Researcher: The target is small ribosomal subunit protein bS16 from Pseudomonadota.
Target sequence: MVVIRLTRAGAKAHPFYHIVATDSRSRRDGRYIERLGYYNPVARGAEVPLHIATERLNHWTSVGAQVSPTVQRLVKTAQKSA
Starting binder, the first current lead: HLSEEERERRLMKAVLPRLIREAKRLAIERGIPPERAEPIAILVLVELEDFFEYEAPKYPEPLTADEIFEIMLPPVEDVVSMFQ

Backbone model:
Amino acid sequence: MVVIRLTRAGAKAHPFYHIVATDSRSRRDGRYIERLGYYNPVARGAEVPLHIATERLNHWTSVGAQVSPTVQRLVKTAQKSA
Amino acid sequence: HLSEEERERRLMKAVLPRLIREAKRLAIERGIPPERAEPIAILVLVELEDFFEYEAPKYPEPLTADEIFEIMLPPVEDVVSMFQ
Repeated sequence: MVVIRLTRAGAKAHPFYHIVATDSRSRRDGRYIERLGYYNPVARGAEVPLHIATERLNHWTSVGAQVSPTVQRLVKTAQKSA
Repeated sequence: HLSEEERERRLMKAVLPRLIREAKRLAIERGIPPERAEPIAILVLVELEDFFEYEAPKYPEPLTADEIFEIMLPPVEDVVSMFQ
């Protein structure tokens, strides 16, 4: 089963995440099928904190992928900012 | 009759608001600006998802929402500290 979730890409003091489509049996920080975006919770200045490839996300959900609670919350945040 | 996935979802719904409320209380106490509340909530949720994936299976008995709340207090404090 495919899930859409975050994977940690940054260091302890500098959190940064990729948003990925991955197999639900894979570990969070393991291999993934496709990267769909990123989230930087500590973005400053001109940095864009959140990017979601909406068309790719819609593709995966249309074929039955489940979206993790964290990604669901981020999607809502992106929609409000659009 | 609940699947493990459904049980985890219900526990998360029970615990997450409490953890976010505690994180916000700490942030106010430490003078963190209110616009940081949403990034803090996101990271609290990340830590809770990690707990269910990597730590909760290590327990011999299913955990209650109250037990999970107590276990998650140090991770919540760590999240808040990132924004000081």
Complexes and outcomes alike are computed, with binding judged from modelled structures and their interfaces, not measured.

Researcher: Round one has tyrosine in place of Leu45 and tyrosine in place of Phe83. Leu45, on the binder's second helix, rests against the target's Pro69, Thr70 and Arg73; Phe83, on the third helix, touches the target's Val42. Is binding preserved?

Modeller: No, the prediction is a large reduction, so the lead stays as it was. The model finds no trustworthy placement for either tyrosine. Tyrosine is bulkier than leucine and more polar than either old residue, which may suit these spots poorly, but the pair can't be separated.

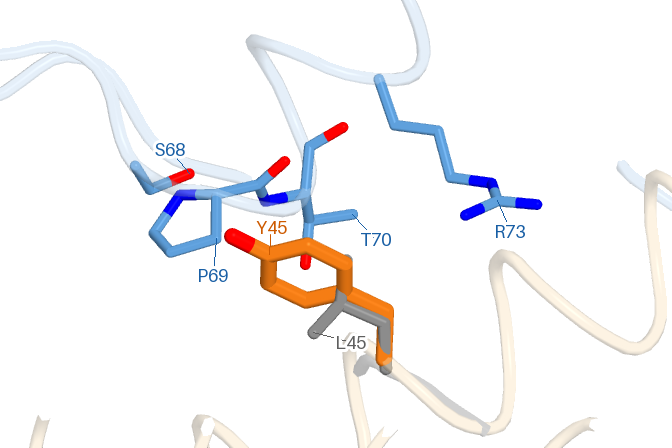
Tyrosine in place of Leu45, laid onto the earlier pose, near target residues Ser68, Pro69, Thr70 and Arg73 (old side chain gray, new one orange, target blue). Here and below, any dashes link polar atoms that lie close in one sampled model; only those that persist from model to model count as bonds in the text.

Researcher: Round two has valine in place of Ile42 and asparagine in place of Glu49, both on helix two. Ile42 sits against the target's Tyr39, Arg73 and Leu74. Glu49 touches Pro69 and hydrogen-bonds to Thr70, both to its backbone and to the residue itself. What outcome would you anticipate?

Modeller: A steep decline in predicted binding; the lead is unchanged. The new contacts can't be read with confidence. Both replacements are shorter, so lost reach is a plausible cause, though not one that can be pinned on either change.

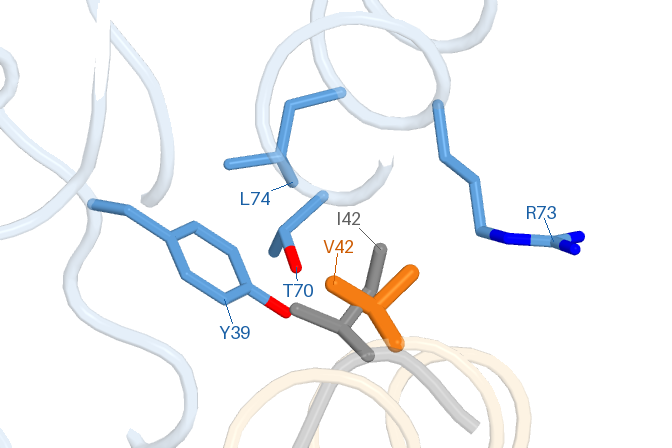
Valine in place of Ile42, with target residues Tyr39, Thr70, Arg73 and Leu74.

Researcher: Round three has serine in place of that same Ile42, plus glycine in place of Asp50, which forms a salt bridge with the target's Arg28. Could this pair boost the binder's affinity?

Modeller: No, it likely reduces it, and by a lot. The lead stands, and the modelled interface is too uncertain to give new contacts. Serine is small and polar where isoleucine offered a greasy surface, which may be part of the trouble, but the glycine came along too.

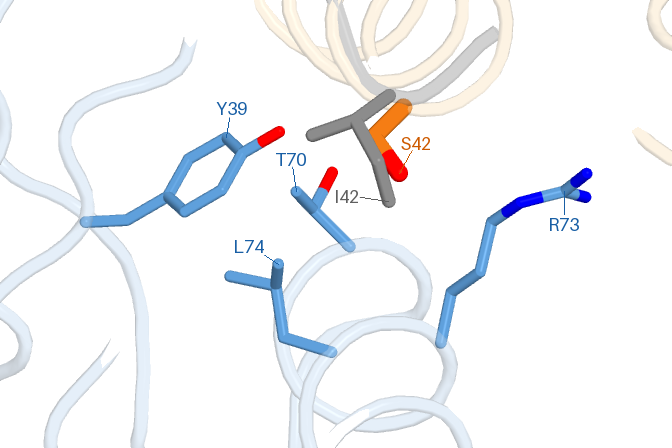
Serine in place of Ile42, laid onto the earlier pose, with target residues Tyr39, Thr70, Arg73 and Leu74.

Researcher: Round four is a single change near the end of helix three: glutamate in place of Met82, which lies against the target's Pro15. Would you expect it to loosen the hold on the target?

Modeller: No, the predicted hold is about the same, so the lead is kept. Glu82 still rests against Pro15. This spot probably tolerates a charged side chain as well as a greasy one.

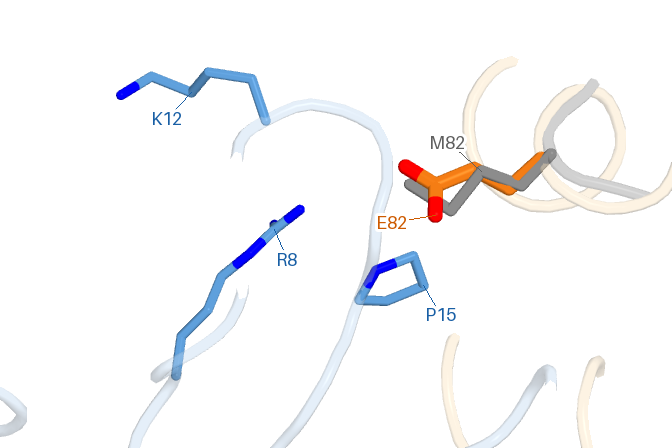
Glutamate in place of Met82, with target residues Arg8, Lys12 and Pro15.

Researcher: Round five has alanine in place of Glu49, the residue bonded to Thr70 and touching Pro69, and again tyrosine in place of Phe83, which touches Val42. Does binding survive?

Modeller: Not by the prediction, which is much worse; the lead stays. Neither new residue gets a reliable placement. Alanine's side chain can't hydrogen-bond as glutamate's does, which may matter, but Tyr83 could share the blame.

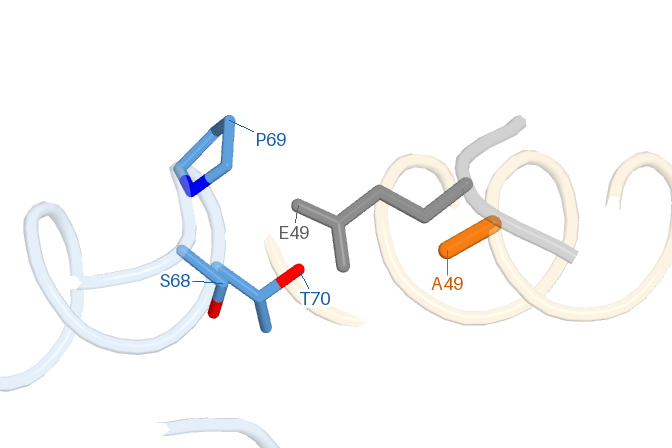
Alanine in place of Glu49, with target residues Ser68, Pro69 and Thr70.

Researcher: Round six has arginine in place of Leu43 and glutamate in place of Asp50. Leu43, on helix two, nestles against the target's Tyr17 and Pro41; Asp50 pairs with Arg28. What would you anticipate?

Modeller: A large predicted decline, with the lead unchanged and no dependable new contacts. Glutamate keeps Asp50's negative charge, so the likelier suspect is arginine, which puts a charge where a greasy side chain met Tyr17 and Pro41. That remains an inference.

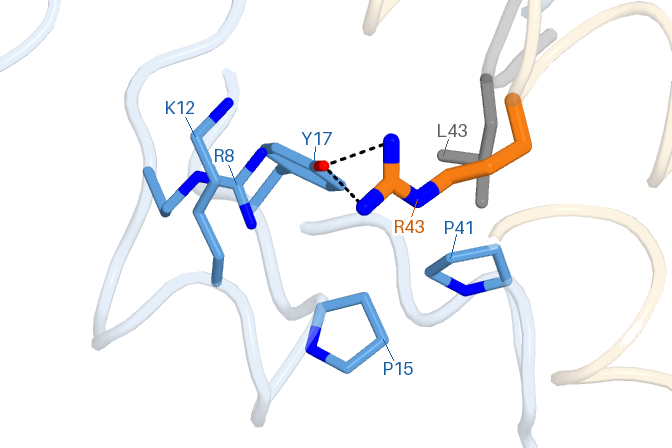
Arginine in place of Leu43, with target residues Arg8, Lys12, Pro15, Tyr17 and Pro41.

Researcher: Round seven has lysine in place of Arg36 and aspartate in place of Val46, both on helix two. Arg36 sits near the target's Arg44, like charge facing like; Val46 touches Tyr17. Could this strengthen binding?

Modeller: Probably not; predicted binding stays level, and the lead is kept. Lys36 only grazes Pro41. Asp46 leaves Tyr17, meets Leu6, forms a salt bridge with Arg28 and hydrogen-bonds to Thr70 through its own backbone. The binder's Tyr54 also gains contact with Arg27. The new charge pairing may offset the lost Tyr17 contact.

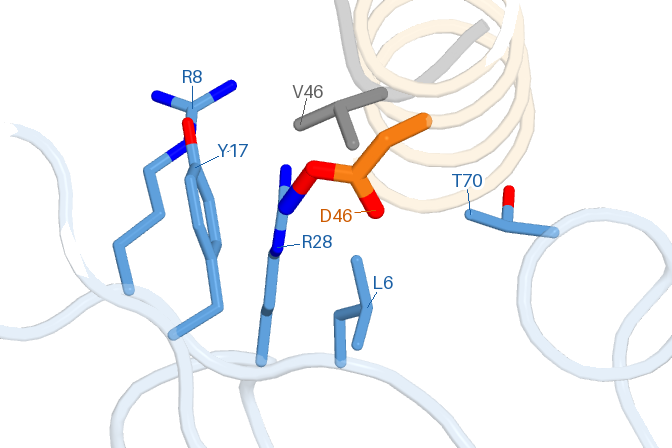
Aspartate in place of Val46, with target residues Leu6, Arg8, Tyr17, Arg28 and Thr70.

Researcher: Round eight has aspartate in place of Glu5, which has no steady contact with the target from helix one, and asparagine in place of Asp50, the partner of Arg28. Does this loosen the hold?

Modeller: No, the hold is predicted to be essentially unchanged, and the lead stays. Asp5 still touches nothing steadily, and Asn50 makes only slight contact with Arg28. Asparagine has no charge to pair with arginine, so that salt bridge may contribute little here.

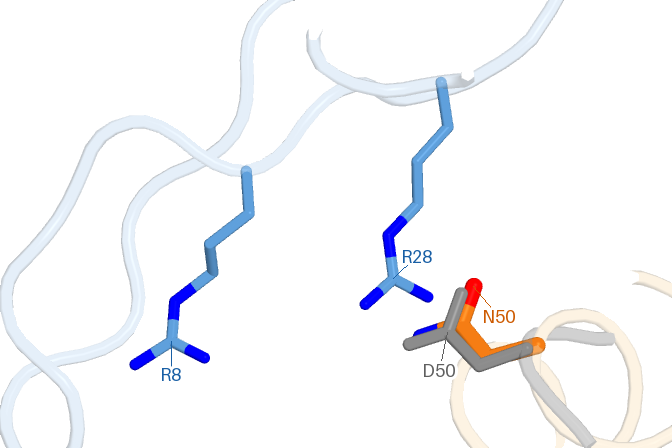
Asparagine in place of Asp50, with target residues Arg8 and Arg28.

Researcher: Round nine takes lysine in place of Arg36 by itself. The arginine's only notable neighbour is the target's Arg44. Is binding preserved?

Modeller: Yes, essentially, according to the prediction; the lead doesn't change. Lys36 has no steady contact with the target. Both residues are positively charged, which may be why little changes.

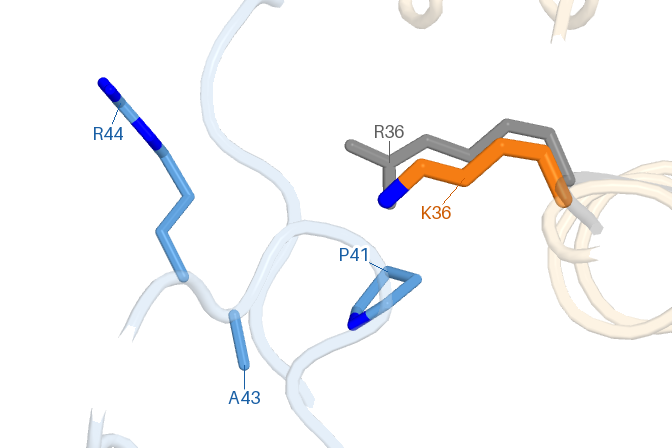
Lysine in place of Arg36, with target residues Pro41, Ala43 and Arg44.

Researcher: Round ten is glutamine in place of Val46, the residue that touches Tyr17. What outcome would you expect?

Modeller: An improvement in predicted binding, so Gln46 is carried forward in a new current lead. Contact with Tyr17 gives way to contact with Leu6 and a hydrogen bond to Thr70. Valine's side chain can't form such a bond, which probably accounts for some of the gain.

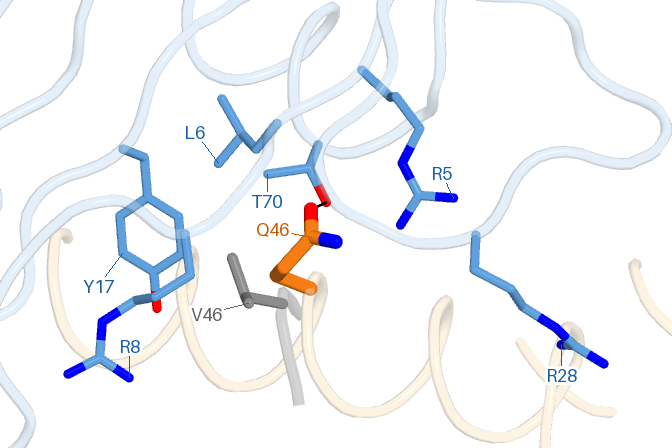
Glutamine in place of Val46, with target residues Arg5, Leu6, Arg8, Tyr17, Arg28 and Thr70.

Researcher: Round eleven, built on Gln46, has arginine in place of Tyr54 and glutamate in place of Met82. Tyr54, late in helix two, lies against the target's Arg28; Met82 still touches Pro15. Could the pair boost binding?

Modeller: Yes, it likely does, and both changes join the current lead. Glu82 keeps Pro15 and gains a salt bridge with Arg8, while Arg54 ends up near Arg28, like charge beside like. The salt bridge may help, but glutamate alone was level in the starting design, so the credit stays undivided.

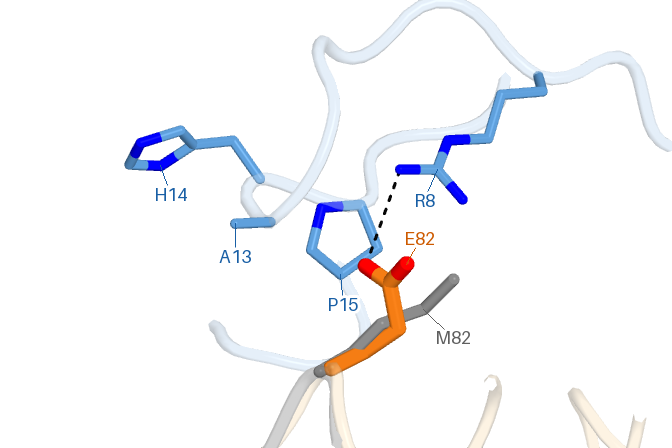
Glutamate in place of Met82, with target residues Arg8, Ala13, His14 and Pro15.

Researcher: Round twelve is phenylalanine in place of Leu45, the residue against Pro69, Thr70 and Arg73. Would it loosen the binder's hold?

Modeller: Yes, markedly, by the prediction; the lead stays put. Phe45 still reaches Pro69 and Arg73 but not Thr70, and the binder's Glu38 loses its hydrogen bond to Thr77. With just one change made, position 45 is clearly implicated, and the aromatic ring may simply be too bulky.

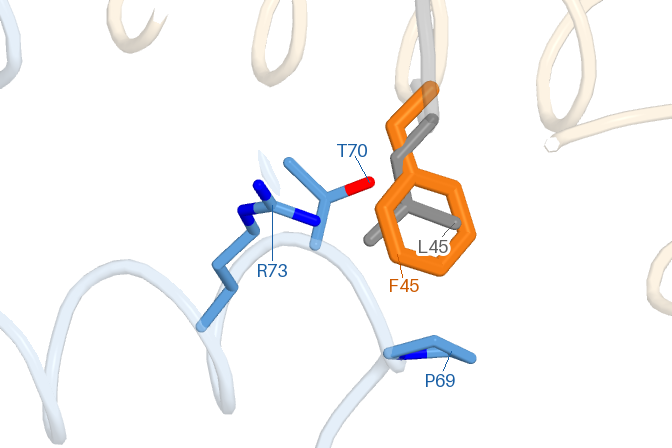
Phenylalanine in place of Leu45, with target residues Pro69, Thr70 and Arg73.

Researcher: Round thirteen has proline in place of Leu45 and glutamine in place of Glu49, the residue that bonds to Thr70 and touches Pro69. Is binding kept?

Modeller: No, it's predicted to fall sharply, and the lead is retained. The new interface can't be modelled reliably. Proline tends to disrupt helices, a likely problem in the middle of helix two, though glutamine's share is unknown.

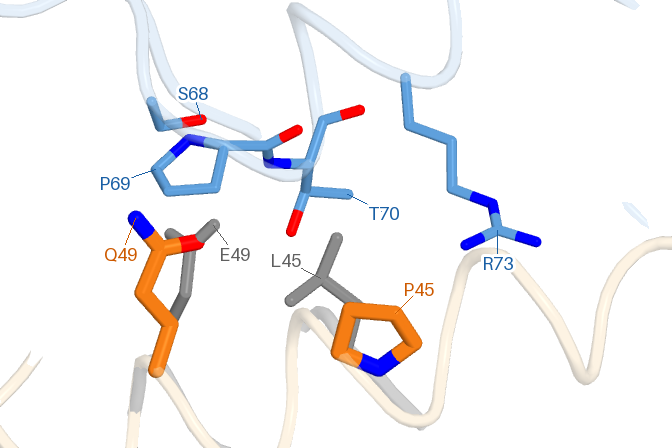
Proline in place of Leu45 and glutamine in place of Glu49, laid onto the earlier pose, with target residues Ser68, Pro69, Thr70 and Arg73.

Researcher: Round fourteen has valine in place of Ile42, which touches Tyr39, Arg73 and Leu74, together with phenylalanine in place of Leu45, which touches Pro69, Thr70 and Arg73. What would you anticipate?

Modeller: A severe predicted decline; the lead remains. No contacts can be assigned with confidence. Phenylalanine alone was already very costly, so it may explain the result, leaving valine's own effect unreadable.

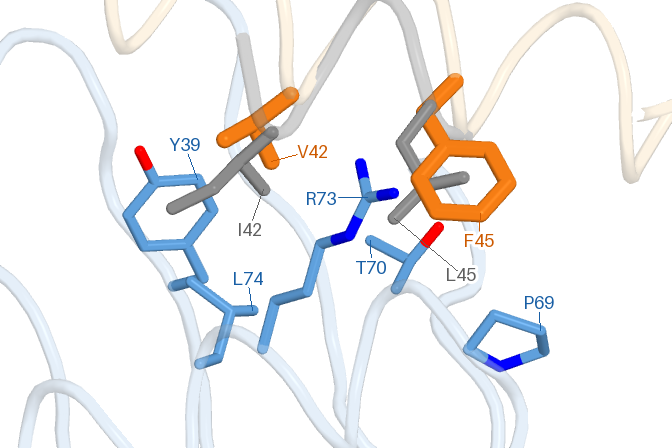
Valine in place of Ile42 and phenylalanine in place of Leu45, with target residues Tyr39, Pro69, Thr70, Arg73 and Leu74.

Researcher: Round fifteen has asparagine in place of Glu53, which forms a salt bridge with the target's Arg5, and isoleucine in place of Glu82, which pairs with Arg8 and touches Pro15. Could that raise affinity?

Modeller: Unlikely; binding is predicted to stay level, so neither change is kept. Asn53 has no steady contact, and Ile82 holds Pro15 but loses Arg8. Elsewhere, Gln46 gains contact with Thr70 and Glu49 a hydrogen bond to Ser68, while the binder's Pro39 loses Pro41. Those gains may offset the missing charge pairs.

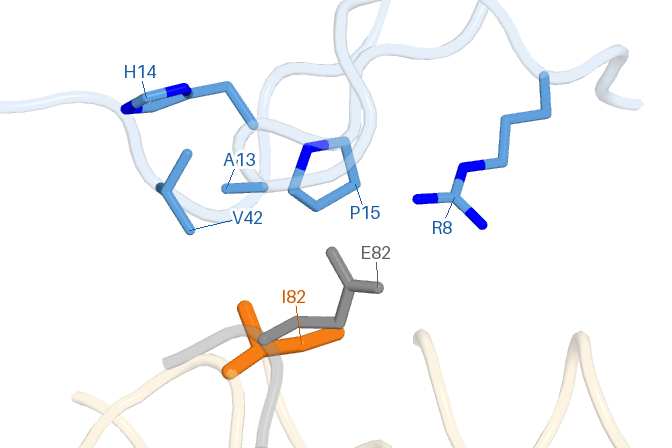
Isoleucine in place of Glu82, with target residues Arg8, Ala13, His14, Pro15 and Val42.

Researcher: Round sixteen is glutamate in place of Leu45, the residue against Pro69, Thr70 and Arg73. Does the hold loosen?

Modeller: Yes, the prediction is much weaker binding, and the lead is unchanged. Glu45 still touches Pro69 and Thr70 and even pairs with Arg73, but Gln46 loses its hydrogen bond to Thr70. A charged side chain probably suits this greasy contact badly, and the salt bridge doesn't make up for it.

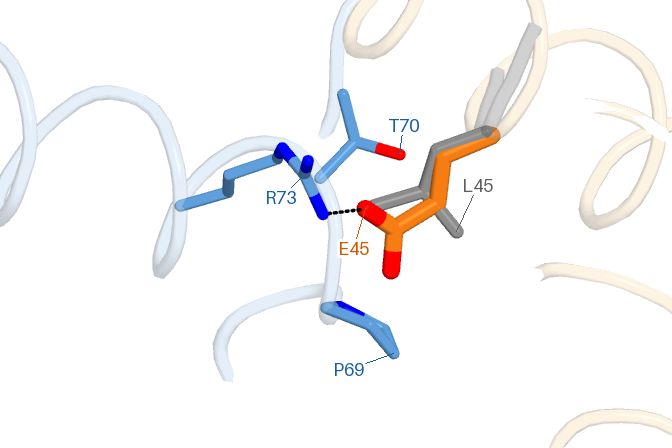
Glutamate in place of Leu45, with target residues Pro69, Thr70 and Arg73.

Researcher: Round seventeen has asparagine in place of Asp50 and arginine in place of Glu61, a loop residue. In the current lead neither old residue has steady contact with the target; Asp50 no longer pairs with Arg28. Is binding preserved?

Modeller: Preserved and improved, by the prediction. Asn50 and Arg61 both enter the new current lead. Neither touches the target steadily, so the contacts don't explain the gain, and it can't be divided between them.

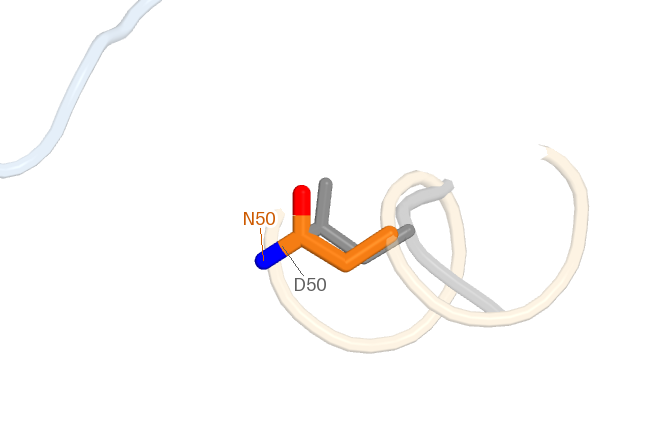
Asparagine in place of Asp50, with no target residue close enough to be drawn.

Researcher: Round eighteen has valine in place of Glu38 and glycine in place of Glu53, both on helix two. Glu38 forms a salt bridge with the target's Arg73, and Glu53 with Arg5. What outcome do you expect?

Modeller: A large decline in predicted binding, leaving the lead as it is. Neither new residue has steady contact, and Gln46's backbone loses its hydrogen bond to Thr70. Valine and glycine carry no charge, so both salt bridges go, but this round can't say which loss matters more.

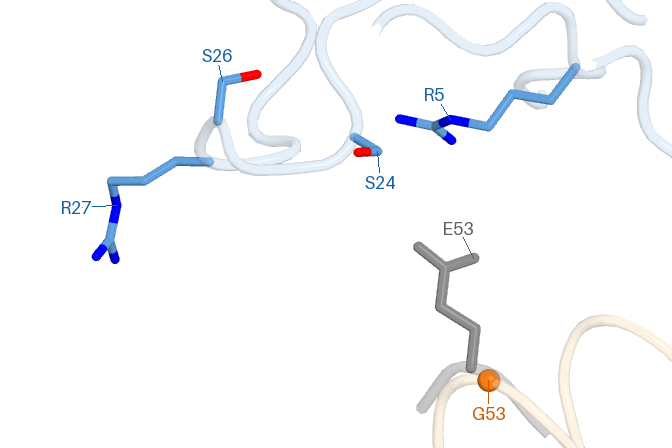
Glycine in place of Glu53, with target residues Arg5, Ser24, Ser26 and Arg27.

Researcher: Round nineteen has valine in place of Glu38 alone, again giving up the partner of Arg73. Could it improve the binder's grip?

Modeller: No, it likely weakens it, plainly though less drastically than the previous pair. The lead stays. Val38 finds no steady contact, and an uncharged side chain can't replace the salt bridge with Arg73, the probable reason for the loss.

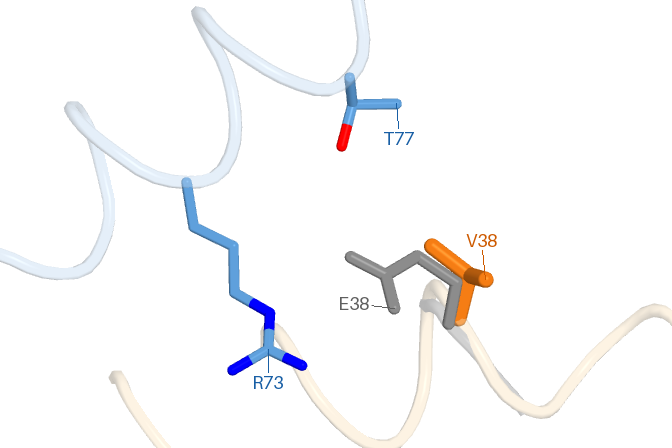
Valine in place of Glu38, with target residues Arg73 and Thr77.

Researcher: Which design comes out best overall, then?

Modeller: The lead from round seventeen, carrying Gln46, Asn50, Arg54, Arg61 and Glu82. It is predicted to bind far better than the starting design.
Final binder: HLSEEERERRLMKAVLPRLIREAKRLAIERGIPPERAEPIAILVLQELENFFEREAPKYPRPLTADEIFEIMLPPVEDVVSEFQ

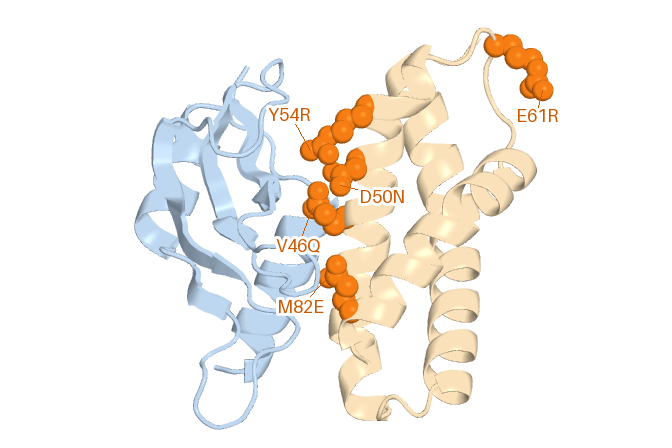
The whole final complex, target pale blue and binder pale orange, with the side chains that differ from the start as orange spheres.

Researcher: What does this target seem to want from a binder?

Modeller: The predictions favor a second helix that carries most of the interface. At position 45 they favor leucine, greasy and moderate in size, against Pro69, Thr70 and Arg73: phenylalanine and glutamate each fail alone, and tyrosine and proline fail in pairs. Position 38 needs a negative charge for Arg73. Position 46 does well with glutamine, which can bond to Thr70.

Other positions are less certain. Keeping Ile42 and Leu43 greasy, and Glu49 able to bond to Thr70, looks wise, but their replacements were always tested alongside other changes. The same doubt covers Phe83, where tyrosine appeared only in failing pairs.

Some places are forgiving. Position 82 accepts methionine, glutamate or isoleucine against Pro15, and glutamate can also reach Arg8. Lysine serves about as well as arginine at 36. Glu53 pairs with Arg5, yet asparagine there, alongside Ile82, cost little. The gains that came with Arg54, and with Asn50 and Arg61, belong to pairs, so none is a rule by itself.

What to avoid, then, is bulk, charge or proline at 45, an uncharged residue at 38, and, more tentatively, a positive charge at 43.